The target was an HPr family phosphocarrier protein from Chlamydiia.

Target sequence: MEEKVEANVKVKNKLGLHVRPATQIARILQKRKAKVTLTYKGQSVNARSIMSIMILAAPKNAQLKIEVEGRDASATLKDILSAFHQKFGEDG

Starting nanobody, numbered sequentially along the chain: QVQLVESGGGLVQAGGSLRLSCAASGISVSTSTSAWYRQDPGKQRALVARINNDGRINYDDSVKGRFTISRDNAKNTVHLQMNSLKPEDTAVYYCNAFSHEIQIKYWGQGTQVTVSS

Predicted complex (target, then binder):
Amino acid sequence: MEEKVEANVKVKNKLGLHVRPATQIARILQKRKAKVTLTYKGQSVNARSIMSIMILAAPKNAQLKIEVEGRDASATLKDILSAFHQKFGEDG
Amino acid sequence: QVQLVESGGGLVQAGGSLRLSCAASGISVSTSTSAWYRQDPGKQRALVARINNDGRINYDDSVKGRFTISRDNAKNTVHLQMNSLKPEDTAVYYCNAFSHEIQIKYWGQGTQVTVSS
Repeated sequence: MEEKVEANVKVKNKLGLHVRPATQIARILQKRKAKVTLTYKGQSVNARSIMSIMILAAPKNAQLKIEVEGRDASATLKDILSAFHQKFGEDG
Repeated sequence: QVQLVESGGGLVQAGGSLRLSCAASGISVSTSTSAWYRQDPGKQRALVARINNDGRINYDDSVKGRFTISRDNAKNTVHLQMNSLKPEDTAVYYCNAFSHEIQIKYWGQGTQVTVSS
């Protein structure tokens, strides 16, 4: 059964959504089939593309919307939220 | 797994009524915020009615007095009673539920409402 879910998150790591967090998001999604969209200040991008995530230029404290659609949408969203909460393993 | 399944849409003449139902599983309507949204082609989804977990209700101005949102905790369903329907009410209607505990918003698949003049 296909699911559609969303949540809001805040960037908590000091350097923002640079290449390392973008790569972590892409790696999480390699094991999932859900469609994932990140939106920041009205700009929406495909979260499977590292370059697209970096184009958002989301700094520390940026508020983003995550939309996930697919059979594993809830599980996929939870994995991404966990990465944001853990600051992608970086300093805040 | 959370599922929201809408029903009750269809074709109705102007002035008529429809009752939309949203059956929830995997989430309790009594502890979540539930809402109905509508979507017109090419537009973003717009709020029609919301019922918060504490029972507070909000309506879009265009539907006040005509639409009533309600919640049946025993059946774990949310309803939208749509009276005095107008052609401009034609849209796809979506059920939505927000879990306050985990901060995730869930969407149904939508049900078409078509109001002919």

All structures and binding changes were predicted by a computational model, and none was measured.

The first mutant was I104L+Y106K, both in the nanobody's CDR3. I104 had nestled between V5 on a target strand and L77, K78 and L81 on a target helix, while Y106 lay against V5. Of note, the pair was expected to weaken the complex. The model could not place the mutant reliably. A charge beside nonpolar V5 or a reshaped side chain at 104 could have been responsible, and the starting nanobody remained the parent sequence.

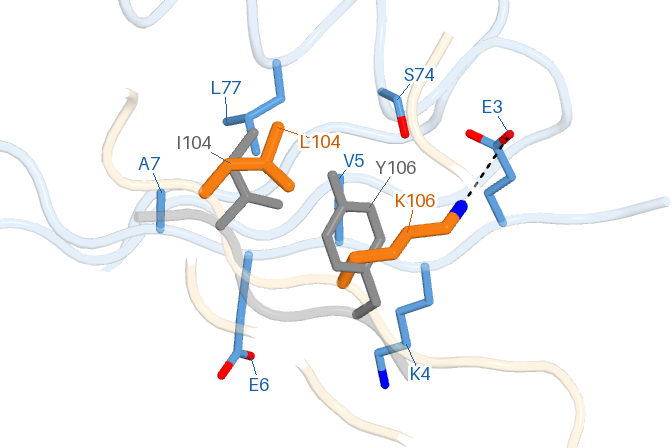
I104L+Y106K near target E3 to A7, S74 and L77, with old side chains in gray, new ones in orange and target residues in blue. Here and below, any dashes link polar atoms that lie close in one sampled model; the text counts only contacts that most of the models share.

Y106E changed only the tyrosine that rested on target V5. This mutant was predicted to be a worse binder than the parent sequence, and its position on the target became uncertain. Glutamate probably covered the valine poorly, and it may also have been repelled by nearby target E3.

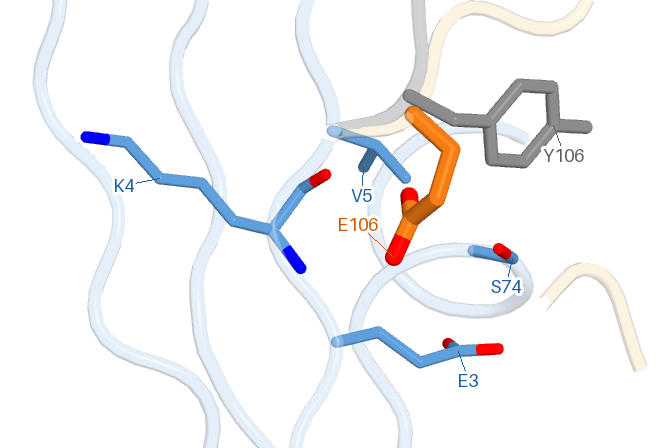
Y106E laid onto the parent's pose, with target E3, K4, V5 and S74.

I104V+Y106P altered the isoleucine wedged between the target's strand and helix, along with the tyrosine over V5. The main finding was a weaker predicted interaction, with no dependable binding mode. Valine is a carbon shorter than isoleucine, and proline could have distorted a stretch whose backbone paired with the target strand. Their effects could not be separated.

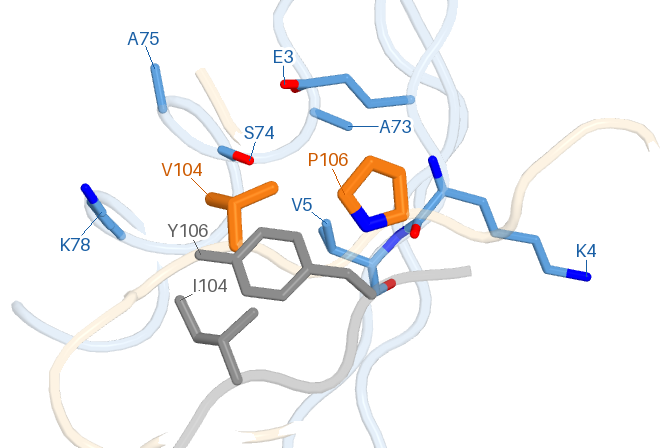
I104V+Y106P laid onto the parent's pose, with target E3 to V5, A73 to A75 and K78.

K105W replaced a CDR3 lysine that lay along target E6, forming both a salt bridge and a backbone-to-backbone hydrogen bond with it. Predicted binding was impaired, and the model did not settle on an arrangement. A bulky, neutral ring was plausibly a poor substitute for a flexible, positive side chain beside this glutamate.

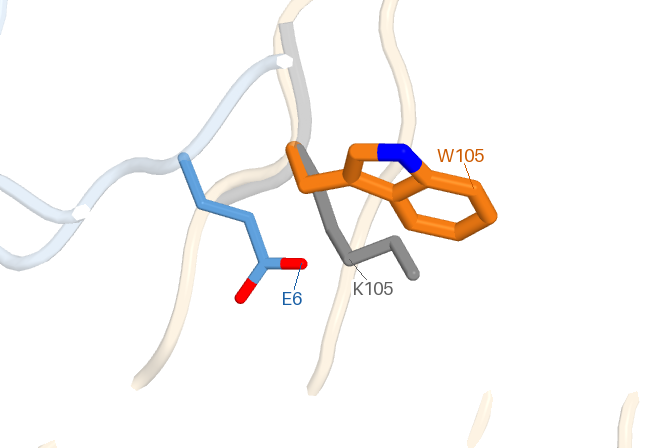
K105W with target E6.

I102L+Y106W changed a CDR3 isoleucine that only grazed target K78 and the tyrosine on V5. Scored against the parent sequence, its predicted binding was judged better. L102 now rested against K78, and W106 kept the V5 contact while adding a hydrogen bond to target S74. Elsewhere, nanobody Q1 traded its hydrogen bond with target E3 for one with the backbone of target R71, the nanobody's V2 backbone bonded to E3, and the K105 salt bridge disappeared. Fuller contact with the helix may have helped, though neither mutation could be credited alone. This mutant became the parent sequence.

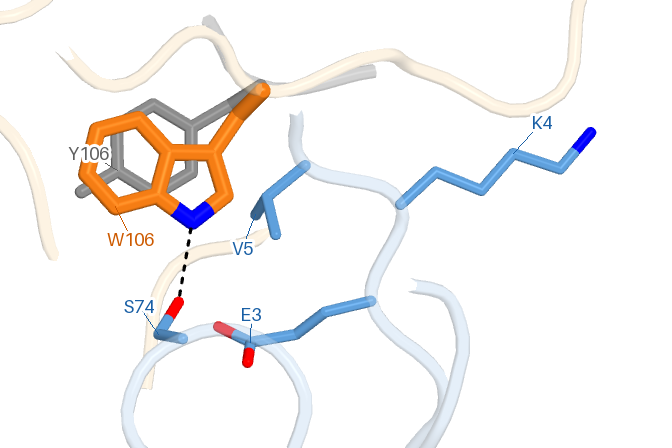
Y106W with target E3, K4, V5 and S74.

L102V+I104Q changed the leucine on target K78 and the isoleucine among V5, L77, K78 and L81. The pair was expected to leave the complex about as stable as before. V102 made no lasting contact, and Q104 touched only V5 and L77. W106 gave up its hydrogen bond to S74 but leaned on and bonded to target E3, which may have compensated. Uncharged glutamine seemed able to cover part of the nonpolar patch with its methylene groups. The parent sequence was kept.

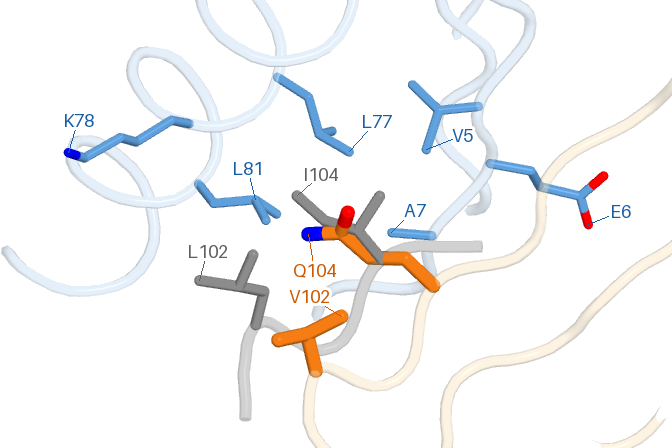
L102V+I104Q with target V5, E6, A7, L77, K78 and L81.

I104R+W106T replaced the isoleucine in that patch and the tryptophan that spanned target V5 and S74. The mutant was predicted to be a much worse binder than the parent sequence and could not be positioned with confidence. Arginine would have brought a positive charge among nonpolar residues and close to K78, while threonine offered far less surface than tryptophan. Either might have been enough.

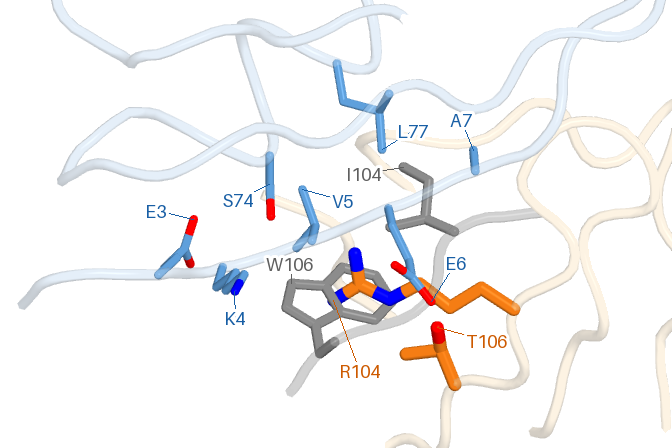
I104R+W106T with target E3 to A7, S74 and L77.

L102A trimmed the leucine that lay against target K78. The point to take from it was that the predicted interaction was essentially left alone. A102 had no persistent contact with the target, so the touch on K78 appeared dispensable, in agreement with the earlier mutant carrying valine here. The parent sequence retained L102.

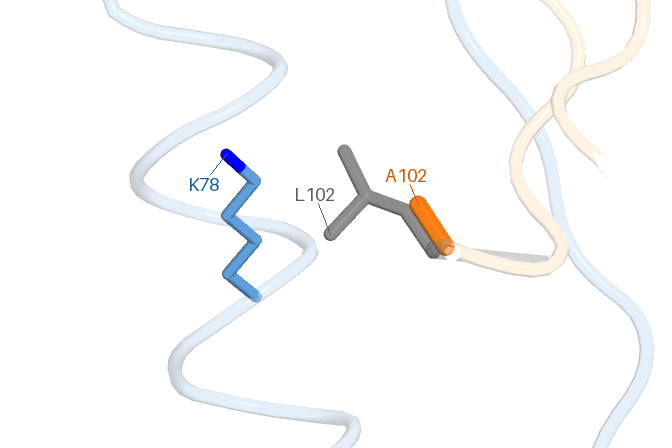
L102A with target K78.

W106Y restored the original tyrosine in place of the tryptophan that contacted target V5 and hydrogen-bonded to S74. In the model, binding was about unchanged. Y106 still covered V5 but made no bond to S74. Nanobody Q1 returned from R71 to E3, and V2 lost its backbone bond to E3. Either ring apparently served, and the S74 bond looked optional. Since neither this mutation nor L102A had a clear cost, the earlier gain could not be pinned on one side chain. W106 stayed in the parent sequence.

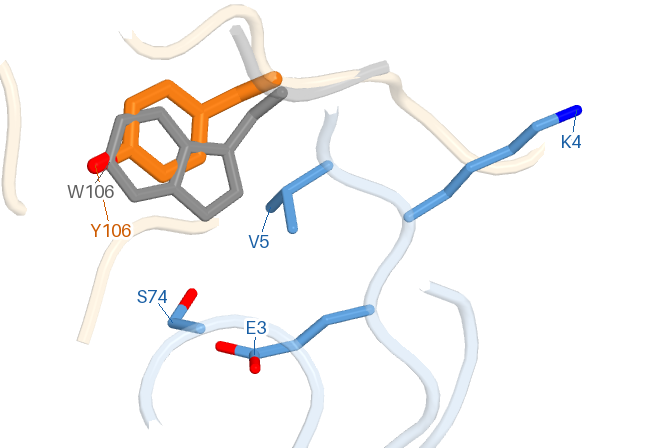
W106Y with target E3, K4, V5 and S74.

L102R+W106F changed the leucine beside target K78 and the tryptophan on V5 and S74. Compared with the parent sequence, its predicted binding was judged far worse, and no trustworthy complex emerged. R102 may have been repelled by K78. Phenylalanine also lacks the polar group that tyrosine and tryptophan carry, but this double mutant could not show whether that mattered.

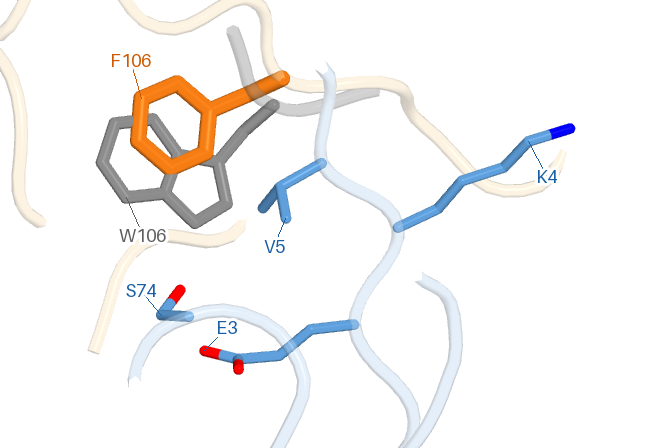
W106F with target E3, K4, V5 and S74.

I104P altered only the isoleucine that contacted target V5, L77, K78 and L81. It was expected to weaken the complex greatly, and the nanobody no longer had a well-defined position. Proline probably reached less far into the patch, and its rigid ring may have bent the backbone just before the hydrogen bond between K105 and target E6.

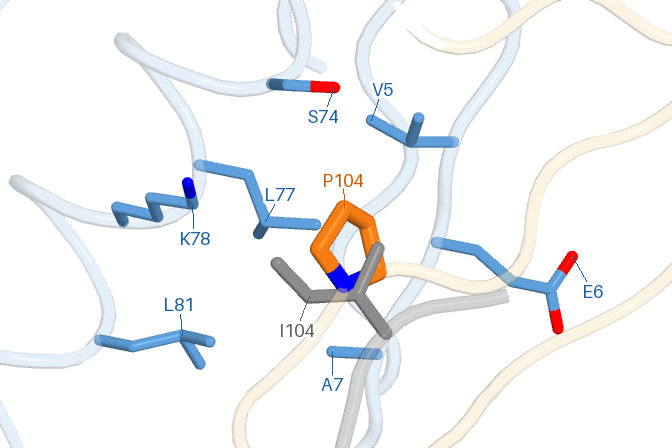
I104P laid onto the parent's pose, with target V5 to A7, S74, L77, K78 and L81.

I104D put aspartate in place of the same isoleucine between the target's strand and helix. The model rated this mutant a much worse binder than the parent sequence and gave no reliable placement. Burying a short, charged side chain against V5, L77 and L81 would cost favorable contact with water, and nearby K78 apparently could not make up for that.

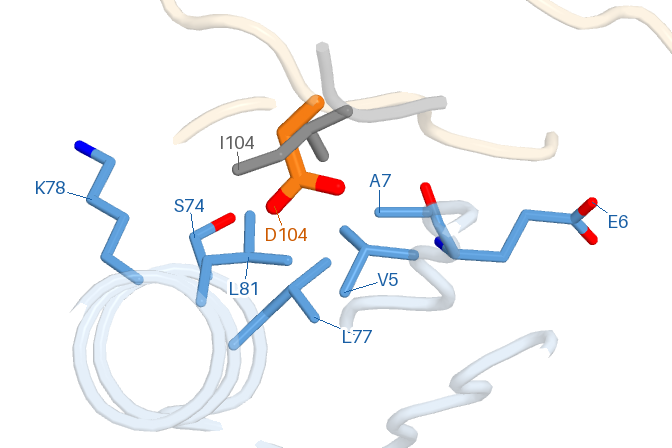
I104D laid onto the parent's pose, with target V5 to A7, S74, L77, K78 and L81.

K105N replaced the lysine that still ran along target E6 and shared a backbone hydrogen bond with it. The key result was a sharply weakened predicted interaction, with the binding mode left unresolved. The parent sequence already lacked the salt bridge, so losing that bond could not be the explanation. Lysine's long side chain, or a looser attraction to the acidic strand, may have been what mattered.

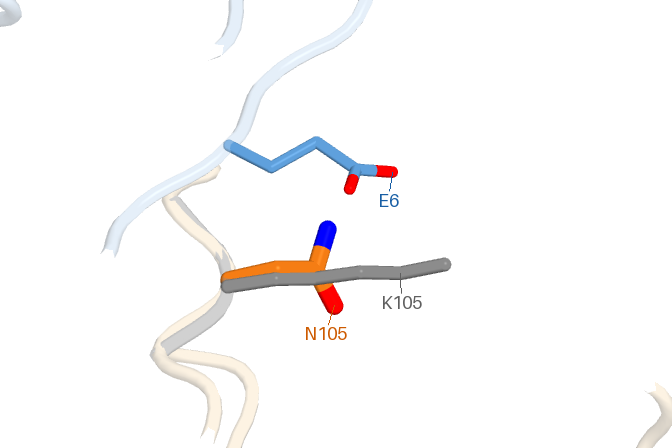
K105N with target E6.

F98L changed a CDR3 phenylalanine that had no steady contact with the target. Predicted binding was greatly improved. L98 made no lasting contact either. Nanobody Q1 regained its hydrogen bond to target E3, while the bonds from V2 to E3 and from W106 to S74 were lost. These shifts did not explain so large a gain, though the smaller side chain may have let CDR3 settle into a more suitable shape. F98L was carried into the parent sequence.

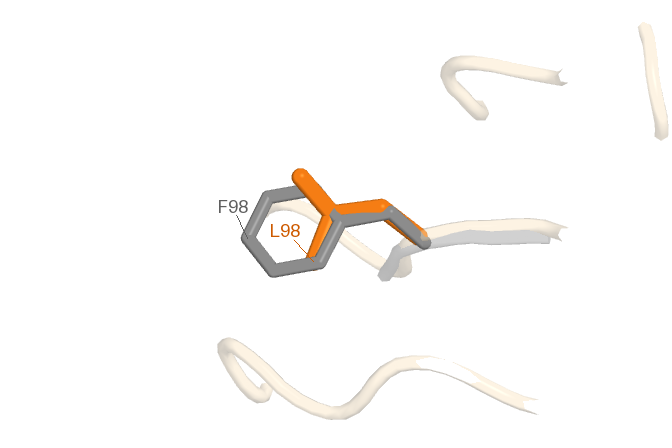
F98L, with no target residue close enough to be drawn.

L102M+I104E changed a leucine that by now only brushed target K78 and L81, and the isoleucine still seated among V5, L77, K78 and L81. Against the parent sequence, predicted binding was judged far worse, and the model could not place the mutant securely. Given the results for aspartate and for the neutral glutamine, the charge at 104 was the likelier cause, although methionine was not tested alone.

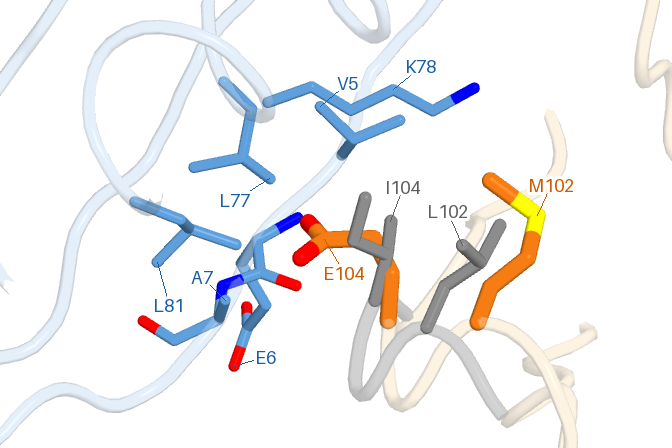
L102M+I104E laid onto the parent's pose, with target V5, E6, A7, L77, K78 and L81.

S99D+Q103G changed two CDR3 residues, a serine with no steady target contact and a glutamine that lightly touched target E6 and A7. Together they were expected to strengthen the complex. D99 likewise stayed clear of the target, and G103 only skimmed E6 and A7, so the contacts offered no explanation. Glycine's backbone freedom or a new interaction of aspartate within the loop might have favored the bound shape. Both mutations entered the parent sequence.

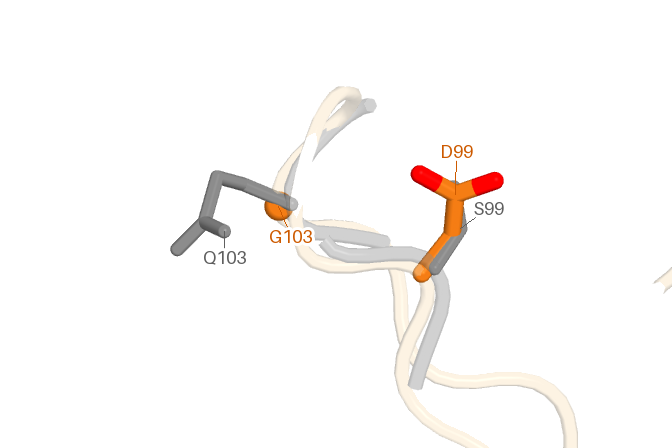
S99D+Q103G, with no target residue close enough to be drawn.

W106R replaced the tryptophan that now lay against both target V5 and S74. This mutant was predicted to bind much worse than the parent sequence, and its placement was unreliable. Despite its size and the nearby target E3, arginine did not stand in for the ring. Together with Y106E, this suggested that the surface over V5 suited a broad, uncharged side chain better than a charge of either sign.

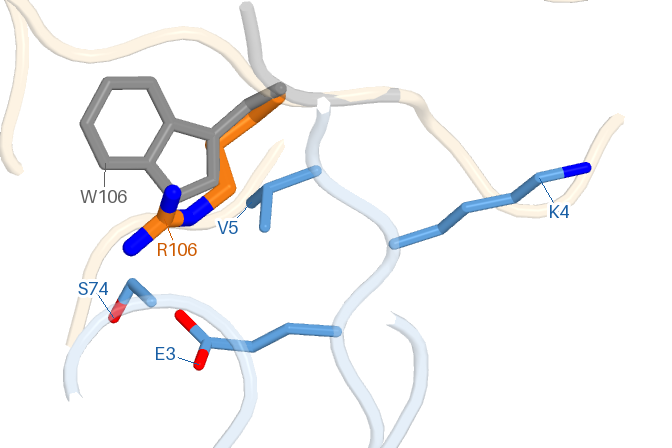
W106R laid onto the parent's pose, with target E3, K4, V5 and S74.

K105V swapped out the lysine that contacted target E6 and bonded to its backbone. What stood out was a greatly weakened predicted interaction. V105 nevertheless kept both the backbone hydrogen bond and the contact with E6, so the contacts did not account for the drop. Valine, asparagine and tryptophan all lack lysine's charge and long, flexible chain, and either feature may have been needed. The parent sequence was unchanged.

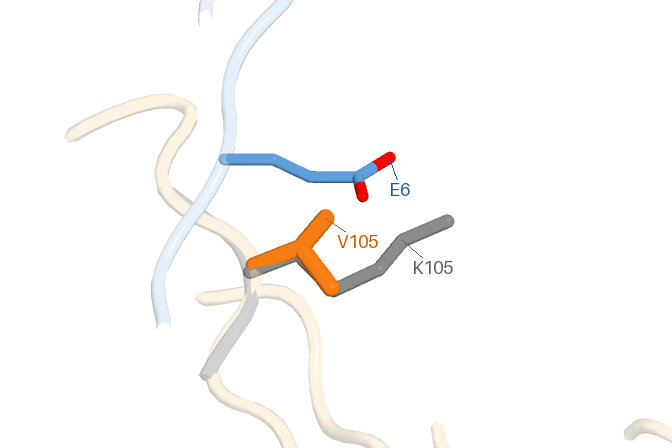
K105V with target E6.

The best design overall carried F98L+S99D+I102L+Q103G+Y106W. It had a confidently modelled interface and was predicted to bind far better than the starting nanobody.

Final sequence: QVQLVESGGGLVQAGGSLRLSCAASGISVSTSTSAWYRQDPGKQRALVARINNDGRINYDDSVKGRFTISRDNAKNTVHLQMNSLKPEDTAVYYCNALDHELGIKWWGQGTQVTVSS

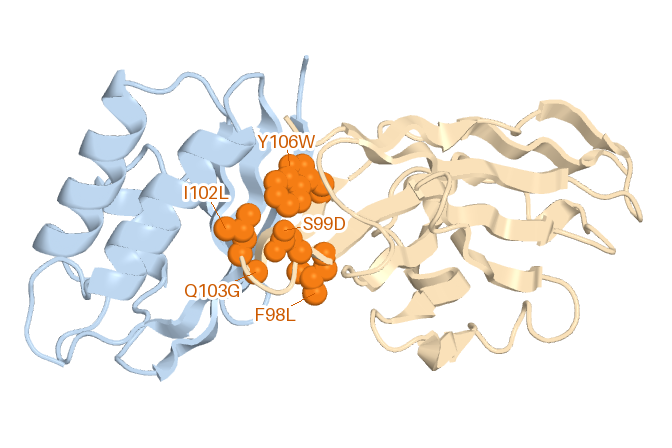
The whole final complex, with the target in pale blue, the nanobody in pale orange and the side chains that differ from the start as orange spheres.

For this target, the predictions favored a nanobody that paired its backbone with the strand from E3 to A7 and covered the adjoining helix face. Nanobody positions 104 to 107 carried the interface. Position 104 was best kept as isoleucine, against target V5, L77, K78 and L81, although glutamine was tolerated alongside L102V. Position 105 called for lysine beside target E6, and position 106 for tryptophan or tyrosine over V5. Framework W107 bonded to the target's K4 backbone and to E6, and framework Q1 bonded to E3, but neither was varied. Nor was nanobody R45, which remained near the like charge of target K4.

The predictions argued against charge or proline at 104, charge at 106 and the replacements tried for K105. Position 102 accepted small or medium nonpolar residues, while arginine there appeared only in a double mutant that fared poorly. Beyond these contacts, the model favored leucine at 98 and the pairing of D99 with G103, perhaps because they shaped the loop that presented the interface residues.